# Nanobody substitutions against an ArsC family transcriptional regulator

The target is an ArsC family transcriptional regulator: MLKFYGIKNCNSVKKAMDYLNSKQIEFEFLDIKKLDEETLDFWLSKRSVLELVNTAGMSARKLGLNKEKLQNLSQDEIKVMILQNPTLIKRPLIVKDDEVFIAKEYESF

Starting nanobody, numbered sequentially along the chain: QLQLVESGGGLVQAGGSMRLSCAASRNVYNYVVGWHRQAPGKQRELVAKILQHRIRYADSVKGRFTISRDNTKNTVYLQMNSLKVEDTAVYYCAARQLLGETYYWGQGTQVTVSS

Computed backbone of the complex, before any changes:
Amino acid sequence: MLKFYGIKNCNSVKKAMDYLNSKQIEFEFLDIKKLDEETLDFWLSKRSVLELVNTAGMSARKLGLNKEKLQNLSQDEIKVMILQNPTLIKRPLIVKDDEVFIAKEYESF
Amino acid sequence: QLQLVESGGGLVQAGGSMRLSCAASRNVYNYVVGWHRQAPGKQRELVAKILQHRIRYADSVKGRFTISRDNTKNTVYLQMNSLKVEDTAVYYCAARQLLGETYYWGQGTQVTVSS
């Protein structure tokens, strides 16, 4: 069963859920705002922080975060930043067969 | 805008213990706070750092030193056990915000370990 991380009132998340439903693909919806460290450690083991974090969105702008700052953070700093601001993660984030897919990557399912 | 004041240094015999305090002028839970030391004729080196509950130590002090924080007192501690003459240095508290580039430094406190 797919793990689908997102926020229900997000248009990109709604589009992704409609796509999966149209293909009769079952998934468990999980609130990304409740992200814990174990889950984040798994995502970072599969994808880089530069792939996972949306540096162009409102969450990044409110923090003054850009790609240069992101590349200069230690692993500990990255984890603290994301756990405090999980909306930095590109949505949806989907775990399928122990792999991590983000944004429109679900369109290959 | 952040002020740091170290205290607790002094003279101690090898094998002894000492506790340093770093009093901050505001809450530093979301700061990277570290203890650094500079021995005579040597470069300043990181000893230990804390960010929230995440702790890192230099290899030379692992198992002997413990960093901790009391958020109600805005204070970061360095407990130093099994002290060696090689631990003799001026110890500095330093902090920066998670996404900031400005380091705030204390004035330092002398630790002298005699044999």

All structures and binding outcomes described here come from computation, not from experimental measurement.

## Q52N and R56Q

In CDR2 of the starting binder, Q52 rests on target V80 and R56 forms a salt bridge with target D76. Predicted binding is weaker with Q52N and R56Q, so the starting design remains the current lead. The mutant has no reliable pose, but shorter reach and a lost charge pair are plausible causes.

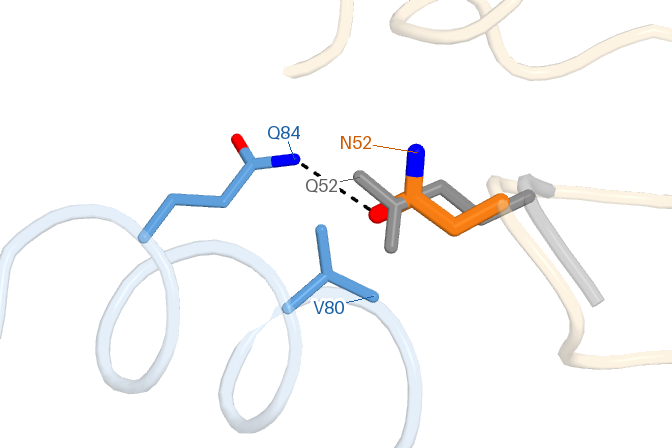
Q52N near target V80 and Q84, with the old side chain gray, the new one orange and target residues blue. In every panel, a dashed line is a polar contact in that particular model; some don't hold up in repeat predictions, and the text doesn't count them.

## R54V and L98S

Binder R54 (CDR2) pairs with target E37 and touches D76 and V80, close to the like-charged K79. Binder L98 (CDR3) covers target E77, V80 and M81. The modelled interface deteriorates sharply. New contacts are uncertain, though valine cannot form the salt bridge and serine offers little hydrophobic surface.

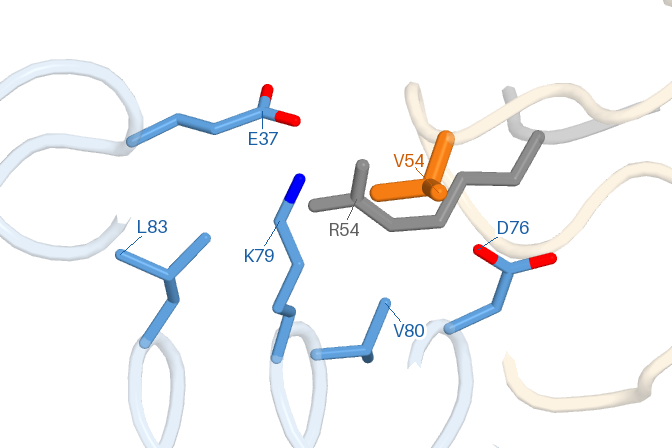
R54V beside target E37, D76, K79 and V80.

## V32G and L98V

Binder V32 (CDR1) touches target E77, while binder L98 meets target E77, V80 and M81. Predicted binding is essentially unchanged, and the current lead stays. G32 makes no steady contact, V98 keeps target E77 and V80, and binder L51 gains target D76, possibly offsetting the lost packing.

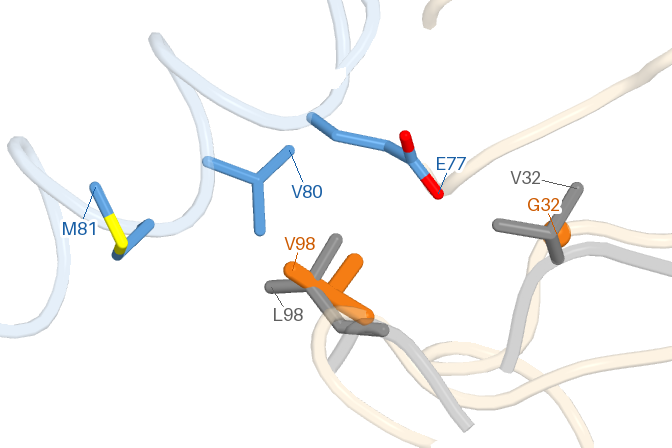
L98V and V32G with target E77, V80 and M81.

## V32N and L51K

Binder V32 and L51 (CDR2) both lie against target E77, and L51 also reaches target V80. This mutant shows far weaker predicted binding and cannot be placed reliably. Although lysine could attract a nearby acid, burying two polar side chains may cost more than it returns.

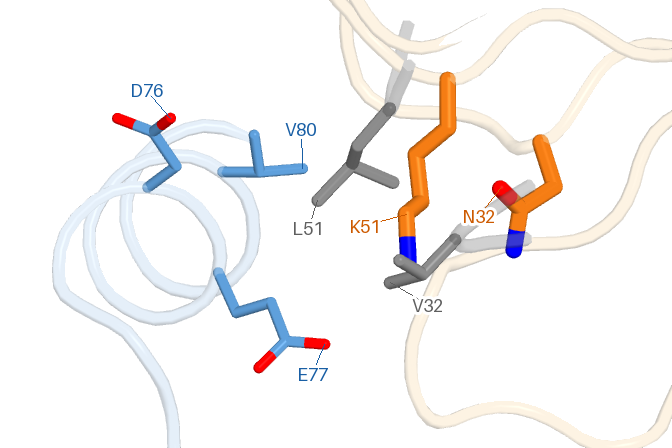
L51K and V32N with target D76, E77 and V80.

## V32Y and R54K

These substitutions replace the valine against target E77 and the arginine bridging to target E37. A large deterioration of the modelled interface follows, leaving no dependable pose. Tyrosine may crowd the valine's site, while lysine keeps the charge but lacks arginine's flat hydrogen-bonding group.

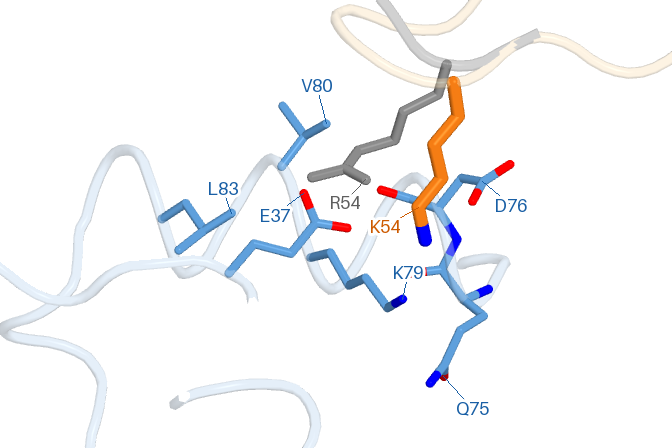
R54K laid onto the earlier pose, near target E37, D76, K79 and V80.

## R96L and L99V

In the binder's CDR3, R96 forms a salt bridge with target E77, and L99 sits among target L63, L73 and M81. Predicted binding becomes much weaker. The geometry is unresolved, but leucine cannot pair with the acid, and valine may be too short for the hydrophobic patch.

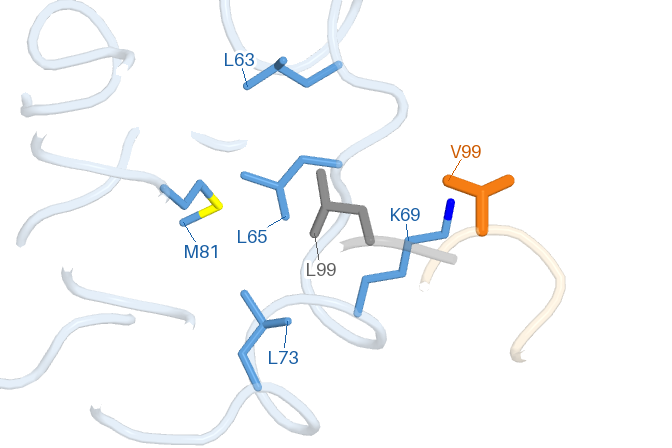
L99V laid onto the earlier pose, near target L63, L73 and M81.

## N30D and V32Y

Binder N30 (CDR1) hydrogen-bonds to target Q84, and binder V32 contacts target E77. With both replaced, the modelled interface deteriorates greatly. No trustworthy pose emerges. Aspartate lacks asparagine's hydrogen-bond donor, and tyrosine's bulk is again suspect, although neither effect is isolated.

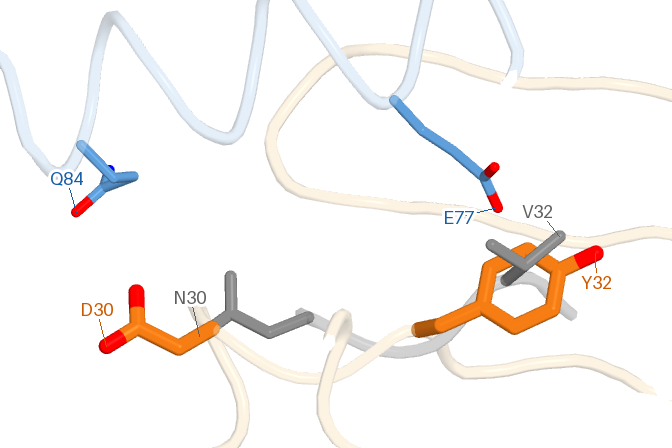
N30D and V32Y with target E77 and Q84.

## R56Y and R96D

Binder R56 and R96 pair with target D76 and E77, respectively. Predicted binding is far weaker for this mutant, whose placement is uncertain. The likely reason is electrostatic: two positive partners disappear, and aspartate brings a negative charge toward an acidic stretch of helix.

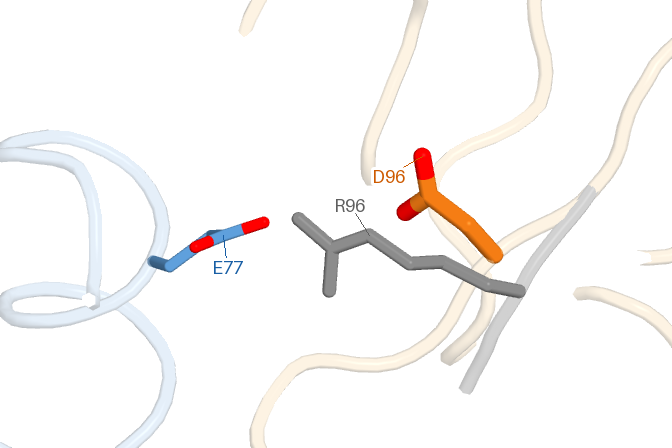
R96D laid onto the earlier pose, beside target E77.

## L51M and R54L

Binder L51 lies on target E77 and V80, while binder R54 bridges to target E37 and touches D76 and V80. The modelled interface deteriorates severely, and new contacts cannot be assigned. Leucine offers E37 no polar partner, and flexible methionine may fit less snugly at position 51.

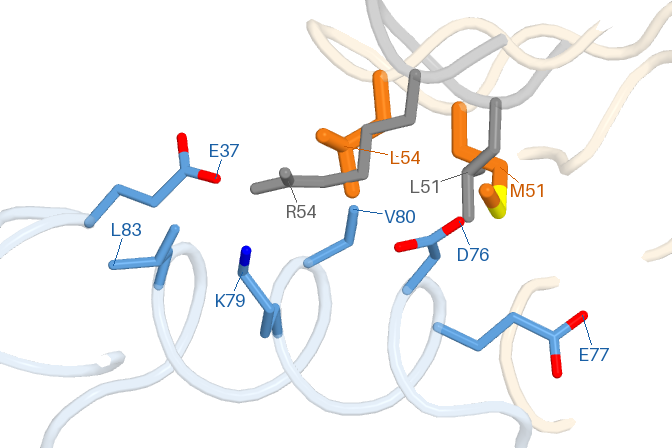
R54L and L51M with target E37, D76, E77 and V80.

## Q97E and L98I

In CDR3, binder Q97 has no steady target contact, whereas L98 touches target E77, V80 and M81. Predicted binding is stronger, and both substitutions carry forward in the current lead. E97 also lacks a steady contact, I98 exchanges target M81 for L73, and binder L99 gains target L65. Isoleucine's branching may seat the loop better on the hydrophobic patch, though an indirect contribution from E97 remains possible.

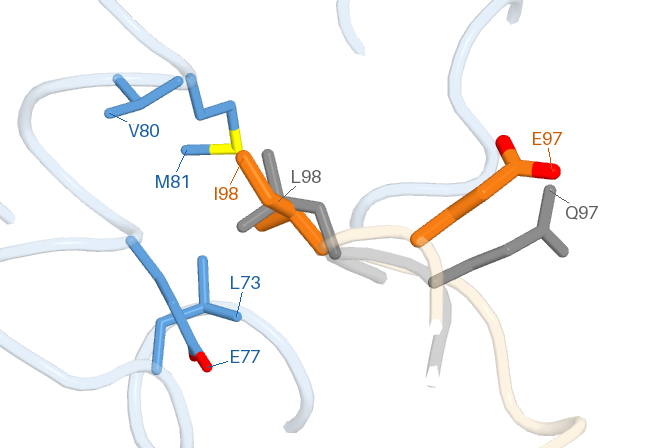
L98I and Q97E with target L73, E77, V80 and M81.

## V32R and L99M

Binder V32 touches target E77, and binder L99 now contacts target L63, L65, L73 and M81. The substitutions leave predicted binding much weaker, without a credible pose. Arginine may be too large for position 32 despite its complementary charge, and methionine may not reproduce leucine's fit.

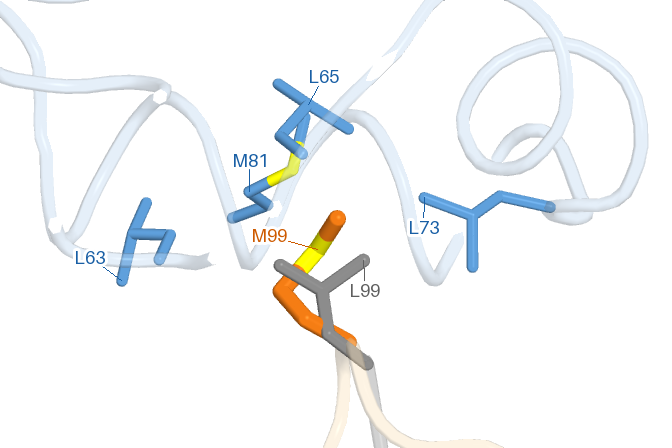
L99M among target L63, L65, L73 and M81.

## R96Y and L99Q

This mutant replaces the arginine paired with target E77 and the leucine on target L63, L65, L73 and M81. Its modelled interface deteriorates markedly. Contacts are undetermined, but losing a salt bridge while presenting an amide to nonpolar side chains is probably costly.

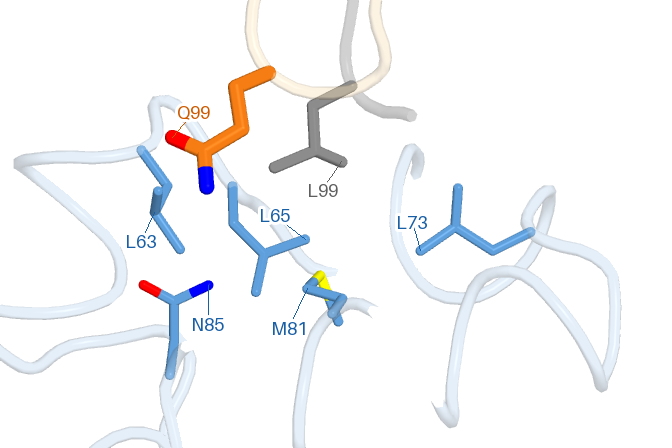
L99Q laid onto the earlier pose, near target L63, L65, L73 and M81.

## R54Y and G100E

Binder R54 bridges to target E37 and lies on D76 and V80; binder G100 (CDR3) has no steady contact. The modelled interface improves, and this mutant becomes the current lead. Y54 hydrogen-bonds to target E37 and spreads across D76, K79 and V80. Binder H53 gains a hydrogen bond to E37, binder L99 loses target L65, and E100 finds no steady partner. Tyrosine plausibly combines polar bonding and broad packing without repelling K79, but G100E may also contribute.

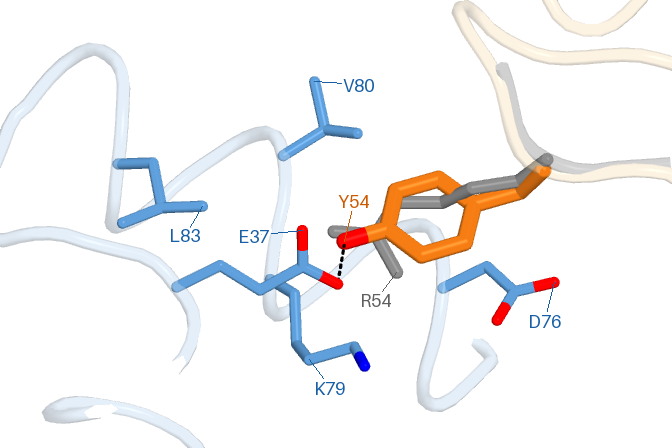
R54Y beside target E37, D76, K79 and V80.

## L51R and R96K

Binder L51 covers target E77 and V80, and binder R96 pairs with the same glutamate. Relative to the current lead, predicted binding is far weaker. With no reliable pose, possible explanations include a bulky charge against V80 and lysine's shorter reach toward E77.

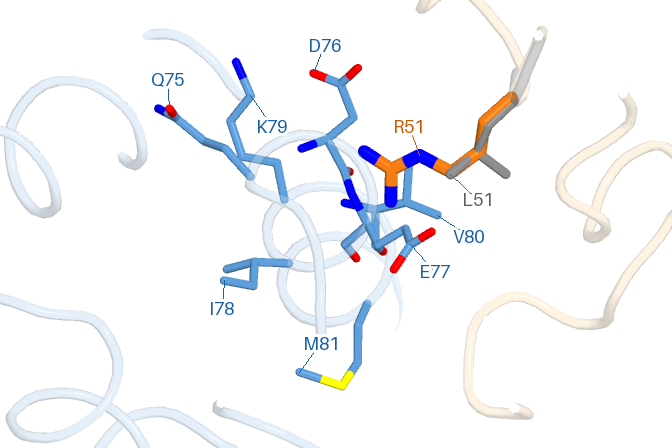
L51R laid onto the earlier pose, near target D76, E77 and V80.

## V32S and L99P

Binder V32 meets target E77, while binder L99 rests on target L63, L73 and M81. Here the modelled interface deteriorates greatly. S32 only grazes E77, and P99 contacts target L65 and L73 but loses L63 and M81. Reduced packing and proline's backbone constraint probably outweigh a new salt bridge between binder E100 and target K69.

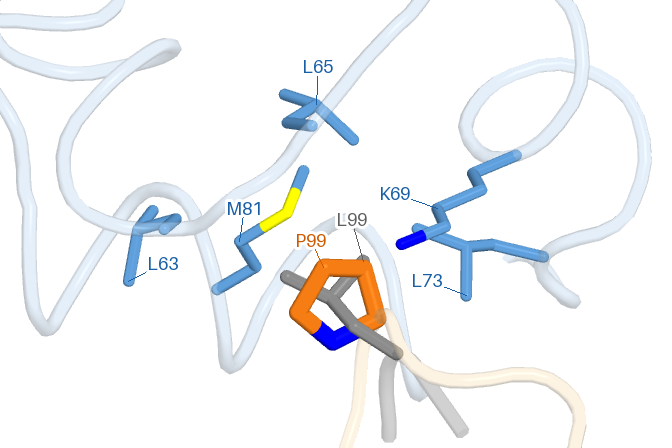
L99P with target L63, L65, K69, L73 and M81.

## Y54R and T102E

Binder Y54 hydrogen-bonds to target E37 and covers D76, K79 and V80; binder T102 (CDR3) has no steady contact. Weaker predicted binding results. R54 regains its salt bridge to E37 and touches D76 and V80, but puts positive charge near K79, while E102 makes no steady contact. This supports a preference for tyrosine, without excluding an effect of T102E.

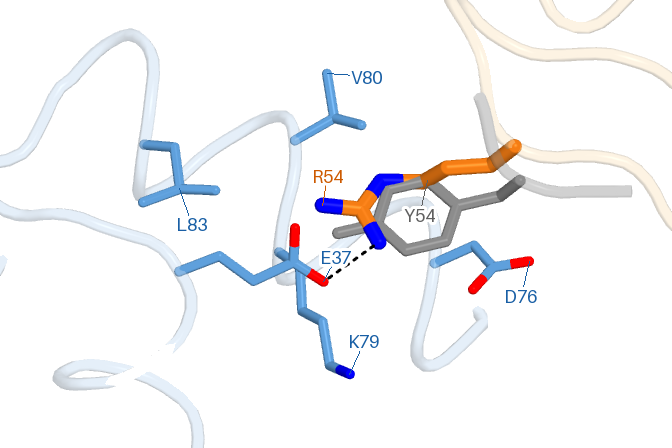
Y54R beside target E37, D76, K79 and V80.

## Y54K and I98W

Binder Y54 engages target E37, D76, K79 and V80, and binder I98 sits on target L73, E77 and V80. The mutant's predicted binding is much weaker, and its pose is uncertain. Lysine may repel K79, and tryptophan may overfill the space that isoleucine occupies.

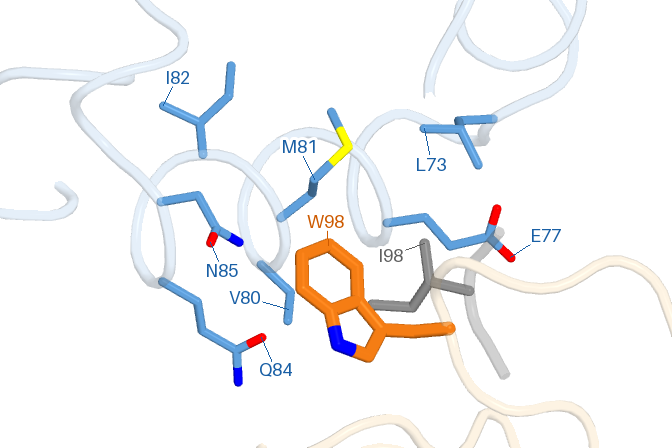
I98W laid onto the earlier pose, near target L73, E77, V80 and M81.

## Final design and target preferences

The best design in the series carries R54Y, Q97E, L98I and G100E: QLQLVESGGGLVQAGGSMRLSCAASRNVYNYVVGWHRQAPGKQRELVAKILQHYIRYADSVKGRFTISRDNTKNTVYLQMNSLKVEDTAVYYCAAREILEETYYWGQGTQVTVSS

Its predicted binding is far stronger than that of the starting design, and its interface is modelled with moderate confidence.

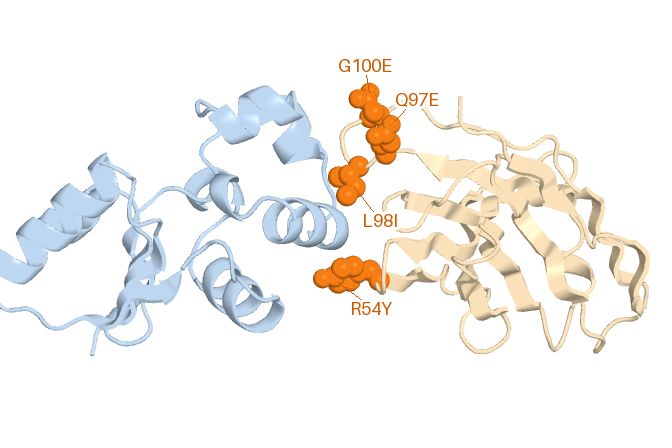
The final complex, with the target pale blue, the binder pale orange and side chains that differ from the start as orange spheres.

The predictions favor a binder that matches both the acidic and the nonpolar parts of the target's helical segment from D76 to Q84. Arginines at binder positions 56 and 96 pair with target D76 and E77. Aliphatic binder residues V32, L51 and I98 lie against E77, the last two also covering target V80, and binder L99 fills the patch formed by target L63, L73 and M81. Tyrosine is the preferred residue tried at binder position 54, joining H53 in hydrogen-bonding to target E37. The binder's amides N30 and Q52 add a hydrogen bond to target Q84 and packing against V80, respectively.

The predictions disfavor replacing R56, R96 or L99, placing positive charge at binder position 51, and putting bulky or polar side chains at positions 32 and 98. Because every mutant carries two substitutions, these single-position preferences remain inferences.